# Mutating a nanobody against a PTS sugar transporter subunit IIA

The starting design is a 119-residue nanobody modelled against PTS sugar transporter subunit IIA from an Aerophobetes bacterium. Its CDR1 and CDR3 lie against a helical stretch of the target, while CDR2 reaches from there to the neighbouring loops.

Target sequence: MVRFSEILGKDCINLNLKSKKKKDTIRELVDLIYKAGKIKDPQKVEKELIEREKIGTTGIGGGIAVPHIMTKEISGTVMAFGRKKEGLDFDAIDGEPVKLIFLLIGPKGEEATHLRLLCRLSRFLHDTQFKKALTEAKREEDVIEAFKKKEEEEG

Starting nanobody: QVKLQESGGGLVQPGGSLRLSCASSVPLDDNTKMGWYRQAPGKQRELVAGILSKGLIEYADSVKGRFTISRDDAKNTVFLQMNSLTTEDTAVYYCNAERLRGDTVEDYWGQGTQVTVSS

Numbering is sequential along each chain, with no antibody scheme. Binder Leu52 rests on target Leu118 and Cys119, and binder Glu58 and Lys64 form salt bridges with target Arg52 and Asp91, respectively. All structures and outcomes here are unverified predictions from a structural model. Each trial is compared with the parent sequence, the best design up to that point.

## Trial 1: E98F

Binder Glu98, in CDR3, only grazes target Leu115. As far as binding goes, E98F is predicted to be detrimental. Phenylalanine might seem a natural partner for leucine, but the variant has no reliable placement on the target, so the cause is unclear.

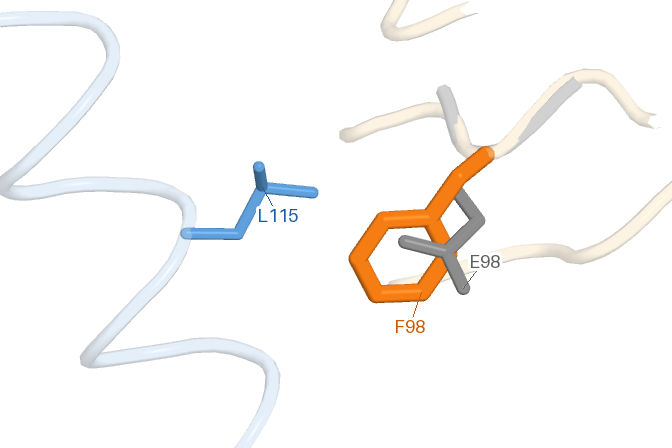
E98F overlaid on the parent's pose near target Leu115, with the old side chain gray, the new one orange and target residues blue. Dashes in these pictures mark polar contacts in a single prediction; some don't hold up in repeat predictions, and the text doesn't count them.

## Trial 2: D30E

Binder Asp30, in CDR1, leans on target Arg123. The modelled interaction of D30E keeps roughly the parent's strength. The longer acid meets target His126 instead, and CDR2 gains contacts with target Arg52, Ile55 and His68. These bring no clear advantage, so Asp30 stays.

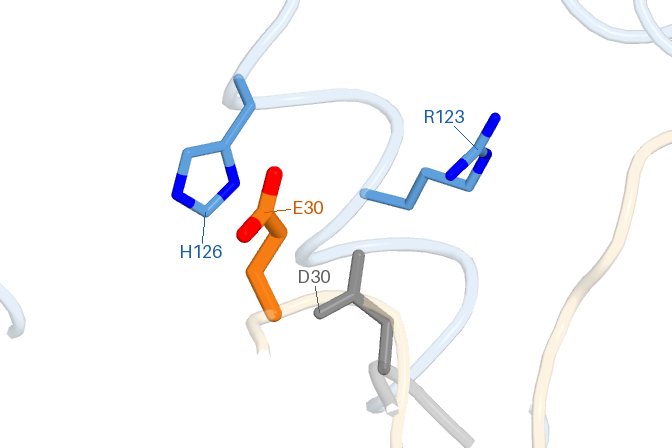
D30E with target Arg123 and His126.

## Trial 3: G55K

Binder Gly55, in CDR2, just brushes target Ile60. On this prediction, G55K would make binding weaker. The model cannot settle on a pose, perhaps because a long, charged side chain suits this hydrophobic neighbour poorly.

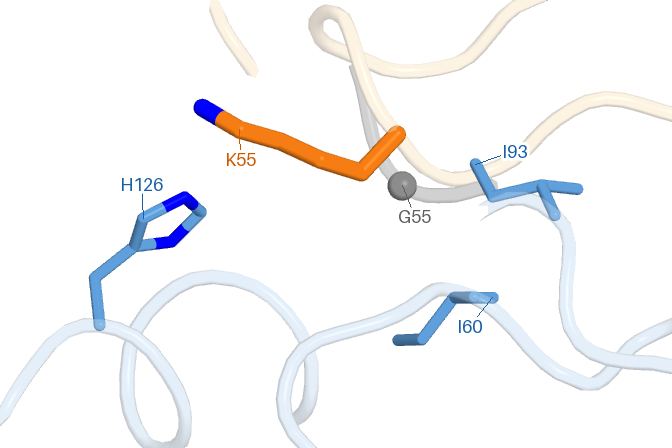
G55K overlaid on the parent's pose near target Ile60, Ile93 and His126.

## Trial 4: G55N+L56V+D103E

Binder Gly55 skims target Ile60, Leu56 sits against target Ile60 and Val66, and Asp103 lightly touches target Ala112 and Arg116. The sequence containing all three mutations is predicted to bind more loosely. Its placement is uncertain, and no single mutation can be blamed.

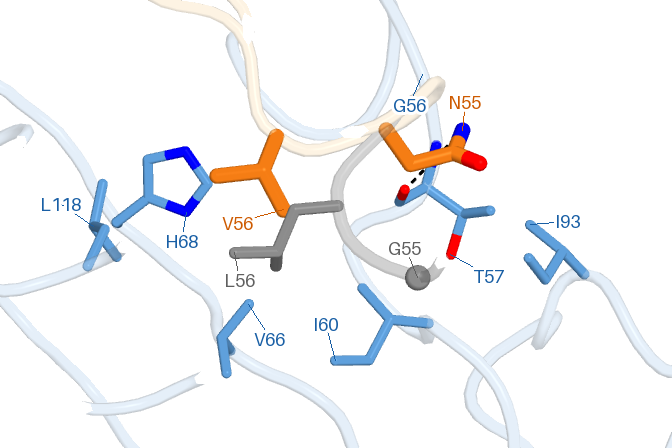
G55N and L56V with target residues including Ile60, Val66 and Ile93.

## Trial 5: G55I+Y59R+G102L

Besides Gly55, this changes two binder residues that hydrogen-bond through their backbones: Tyr59 to target Gly56, and Gly102 to target Arg116. The combination seems to hurt predicted binding. No dependable pose emerges, and any of the three could be responsible.

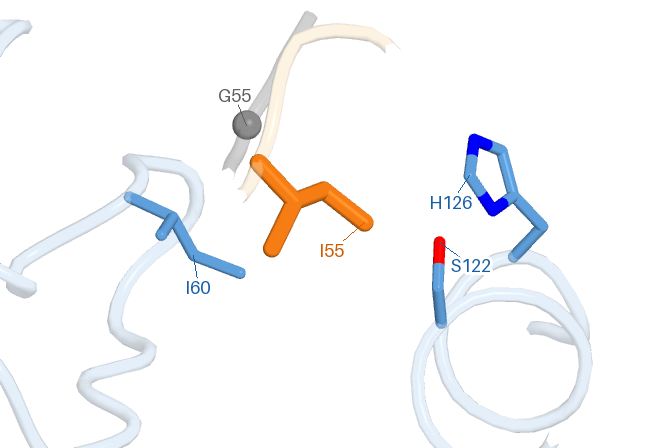
G55I with target Ile60, Ser122 and His126.

## Trial 6: S53V+L56V+Y59A

All three sit in CDR2. Binder Ser53 has no steady target contact, Leu56 lies against target Ile60 and Val66, and Tyr59 pairs with the backbone of target Gly56. For predicted binding, the set is beneficial, and it becomes the parent sequence.

Binder Val53 still has no steady partner, but Val56 and Lys64 now meet target Ile93, and Ala59 hydrogen-bonds backbone to backbone with target Thr57. Smaller side chains may let CDR2 settle differently against the target's loops, although this trial cannot divide the credit.

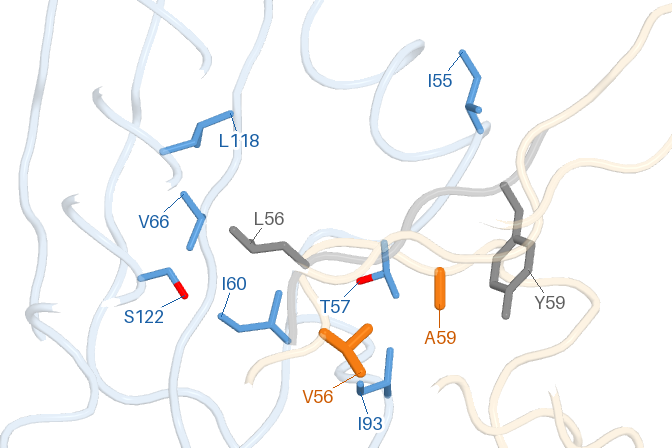
L56V and Y59A with target residues including Thr57, Ile60, Val66 and Ile93.

## Trial 7: D30L+V56Q+G102L

Binder Asp30 contacts target Arg123, Val56 contacts target Ile93, and Gly102 hydrogen-bonds to target Arg116. The variant's computed interaction loses a great deal of strength against the parent, and no convincing pose remains. Removing an acid beside arginine, putting an amide against isoleucine and replacing a loop glycine could each contribute.

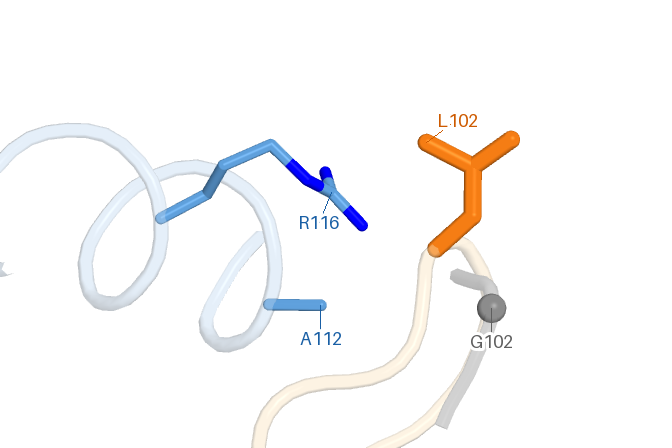
G102L overlaid on the parent's pose near target Ala112 and Arg116.

## Trial 8: V105N

Binder Val105, in CDR3, nestles against target Glu111, Ala112 and Leu115. On this prediction, V105N would make binding much weaker. The model no longer docks the nanobody reliably. Asparagine is similar in size but polar, so the site probably needs a hydrophobic surface.

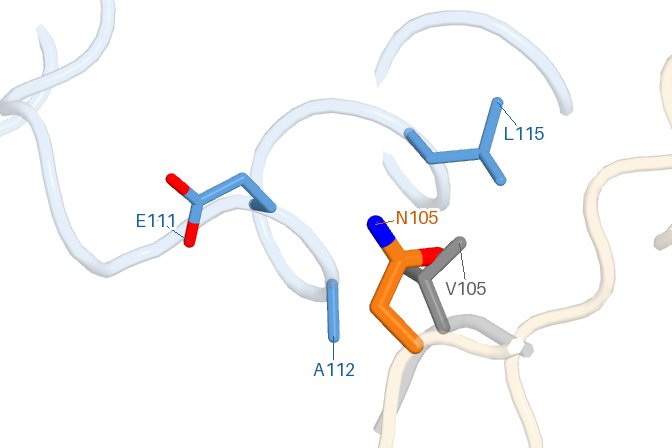
V105N overlaid on the parent's pose near target Glu111, Ala112 and Leu115.

## Trial 9: D103L

In the current parent, binder Asp103 forms a salt bridge with target Arg116. The sequence containing D103L is expected to bind far more loosely. Its pose is unresolved, but leucine cannot pair with a positive charge, which is a plausible explanation.

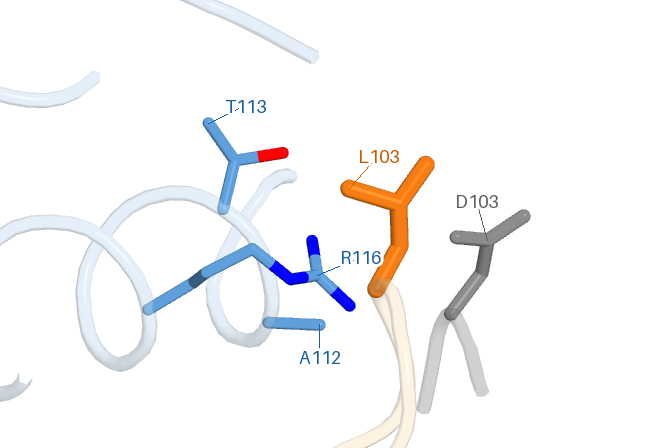
D103L overlaid on the parent's pose near target Ala112, Thr113 and Arg116.

## Trial 10: G102Q

Binder Gly102 hydrogen-bonds to target Arg116 through its backbone. Taken alone, G102Q seems to hurt modelled binding, and it leaves the placement in doubt. Glycine allows backbone angles that other residues resist, and the loop may need them here. That would also fit both trials containing G102L.

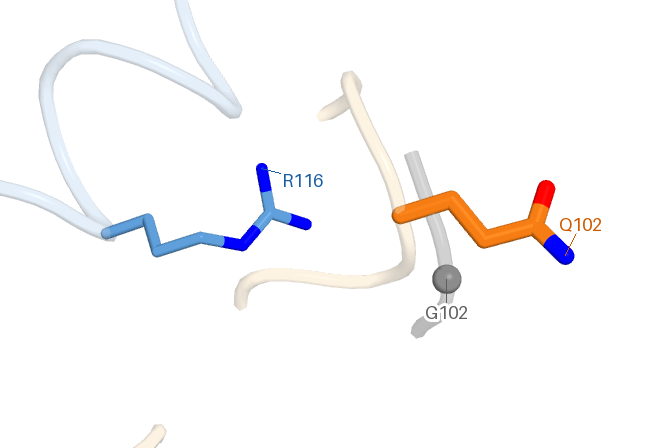
G102Q overlaid on the parent's pose near target Arg116.

## Trial 11: A59Y

Binder Ala59 pairs with the backbone of target Thr57, and this mutation restores the original tyrosine. As far as predicted binding goes, A59Y is detrimental, with no trustworthy pose. This isolates one part of trial 6: alongside Val53 and Val56, alanine is favored, possibly because it lets the backbones approach closely.

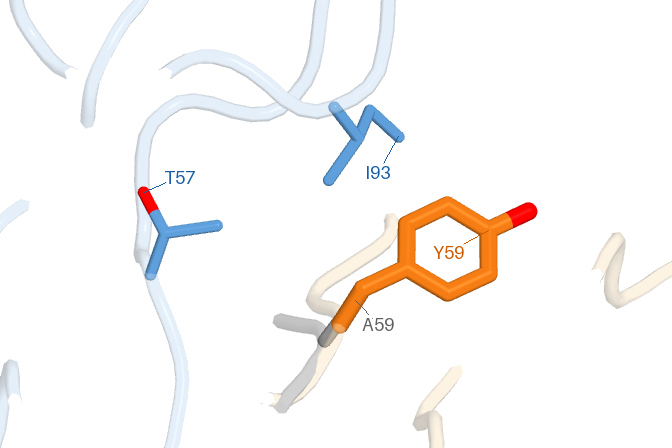
A59Y overlaid on the parent's pose near target Thr57 and Ile93.

## Trial 12: G55V

Binder Gly55 now makes only glancing contact with target His126. The modelled interaction of G55V gains strength over the parent, and the mutation is carried forward.

Valine fits against target Ile60, Ser122 and His126, although binder Lys54 loses its contact with that histidine. A compact, branched side chain appears to fill space that glycine leaves empty. Lysine, asparagine and isoleucine were tried on an earlier parent, the last two with other mutations, so they are imperfect comparisons.

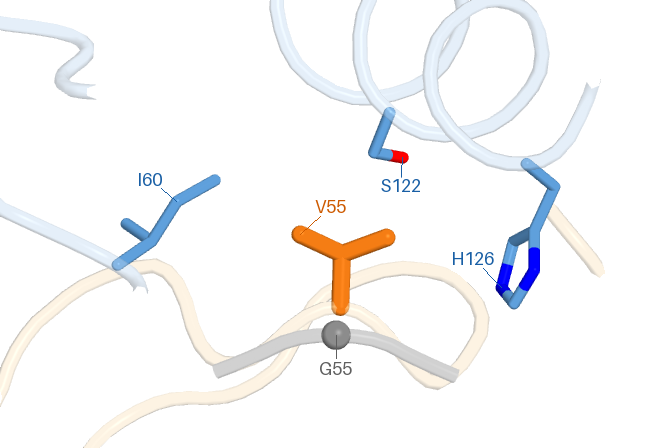
G55V with target Ile60, Ser122 and His126.

## Trial 13: T32V

Binder Thr32, in CDR1, scarcely reaches target Cys119. On this prediction, T32V would make binding much weaker. Valine has no steady target contact, and binder Asp30 loses its backbone hydrogen bond to target Arg123. The two side chains have nearly the same shape, so threonine's hydroxyl may help hold CDR1 in position.

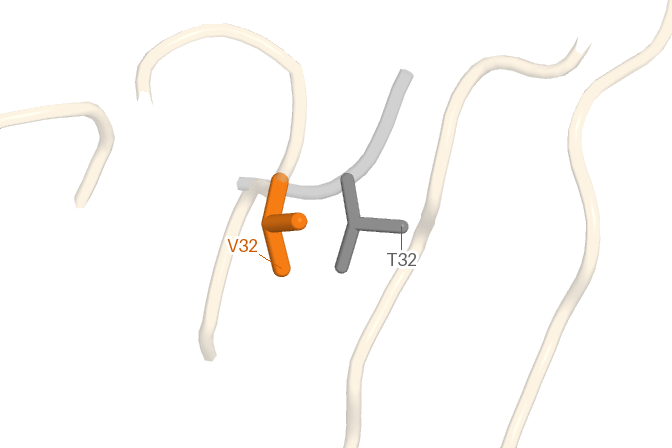
T32V, with no target residue close enough to be drawn.

## Trial 14: E98K

Binder Glu98 still sits at the fringe of target Leu115. The sequence containing E98K is predicted to bind far more loosely.

Lysine makes the same faint contact, but the pose shifts. Binder Asn31 gains a hydrogen bond to target Arg123 while Asp30 loses its own, and binder Leu47 and Val56 leave target Ile55 and Ile93, respectively. Since phenylalanine also fares poorly, the acid may support the nanobody's loop arrangement or complement this arginine-bearing face.

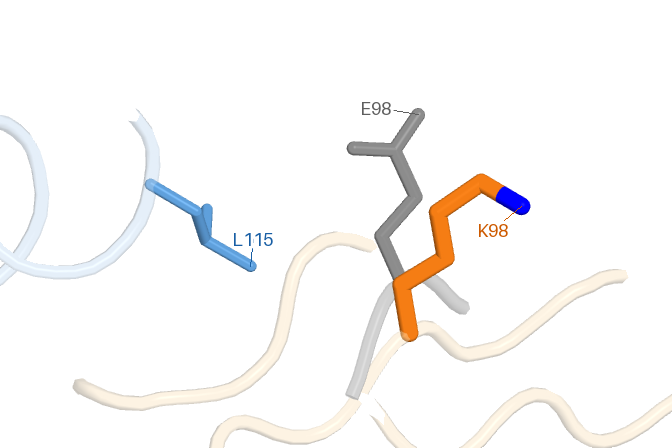
E98K with target Leu115.

## Trial 15: L100I

Binder Leu100, in CDR3, lies across target Ala112, Leu115 and Arg116. L100I seems to help predicted binding, and it joins the parent sequence. Isoleucine keeps the Leu115 and Arg116 contacts but drops Ala112, while binder Lys54 regains target His126. Branching nearer the backbone may steady the loop, though the contacts alone do not explain the gain.

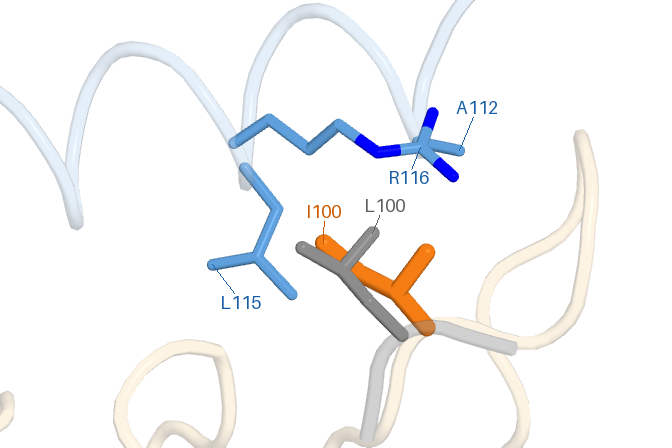
L100I with target Ala112, Leu115 and Arg116.

## Trial 16: V56F

Binder Val56 rests against target Ile93. For predicted binding, V56F is strongly detrimental, and the model finds no secure arrangement. Phenylalanine is hydrophobic too, so its bulk is the likely problem. A preference for a small nonpolar residue would also fit the trial containing V56Q.

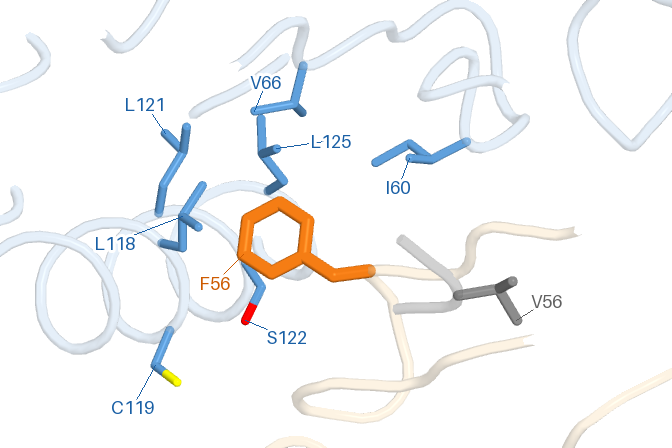
V56F overlaid on the parent's pose near target residues including Ile60, Val66 and Leu118.

## Trial 17: L52N

Binder Leu52 covers target Leu118, Cys119 and Ser122. The computed interaction of L52N loses much of the parent's strength. No clear pose survives, probably because a polar amide cannot replace leucine on this largely hydrophobic patch.

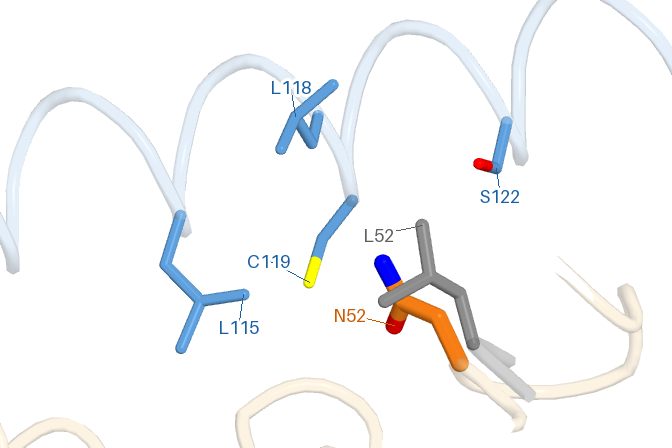
L52N with target Leu115, Leu118, Cys119 and Ser122.

## Trial 18: V55T

Binder Val55 sits against target Ile60 and Ser122. On this prediction, V55T would leave binding about the same. Threonine hydrogen-bonds to target Ser122, including its backbone, and to His126, while binder Leu52 adds a backbone hydrogen bond to target Ser122. These bonds may simply offset lost hydrophobic contact, and Val55 stays.

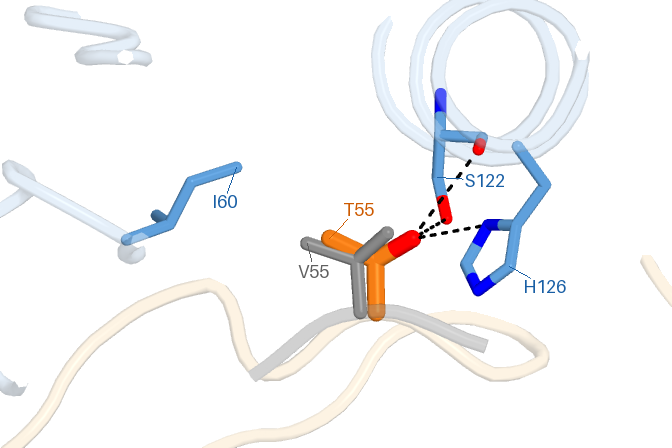
V55T with target Ile60, Ser122 and His126.

## The final design and what the target wants

The best design is S53V+G55V+L56V+Y59A+L100I. It is predicted to bind far better than the start, with moderate confidence in the modelled interface.

Final nanobody: QVKLQESGGGLVQPGGSLRLSCASSVPLDDNTKMGWYRQAPGKQRELVAGILVKVVIEAADSVKGRFTISRDDAKNTVFLQMNSLTTEDTAVYYCNAERIRGDTVEDYWGQGTQVTVSS

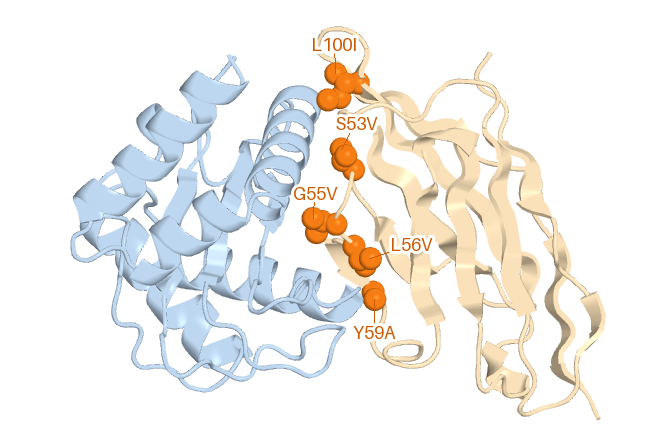
The final complex, with the target pale blue, the binder pale orange and the side chains that differ from the start as orange spheres.

The predictions favor hydrophobic side chains along the target's helical face: binder Leu52 on target Leu118 and Cys119, Ile100 on target Leu115 and Arg116, and Val105 on target Ala112 and Leu115. The rest of the CDR2 interface favors compact residues: valine or threonine at binder position 55 beside target Ser122, Val56 against target Ile93, and Ala59 beside the backbone of target Thr57. Val53 is never tested alone.

Around that core, the predictions favor keeping binder Gly102 and Asp103 near target Arg116, and aspartate or glutamate at binder position 30. Binder Glu58 retains its salt bridge with target Arg52, though it is never mutated. The changes to avoid are asparagine at binder position 52 or 105, bulky residues at 56 or 59, and lysine at 55. Replacing binder Thr32 or Glu98 also looks costly, even though neither makes much contact with the target.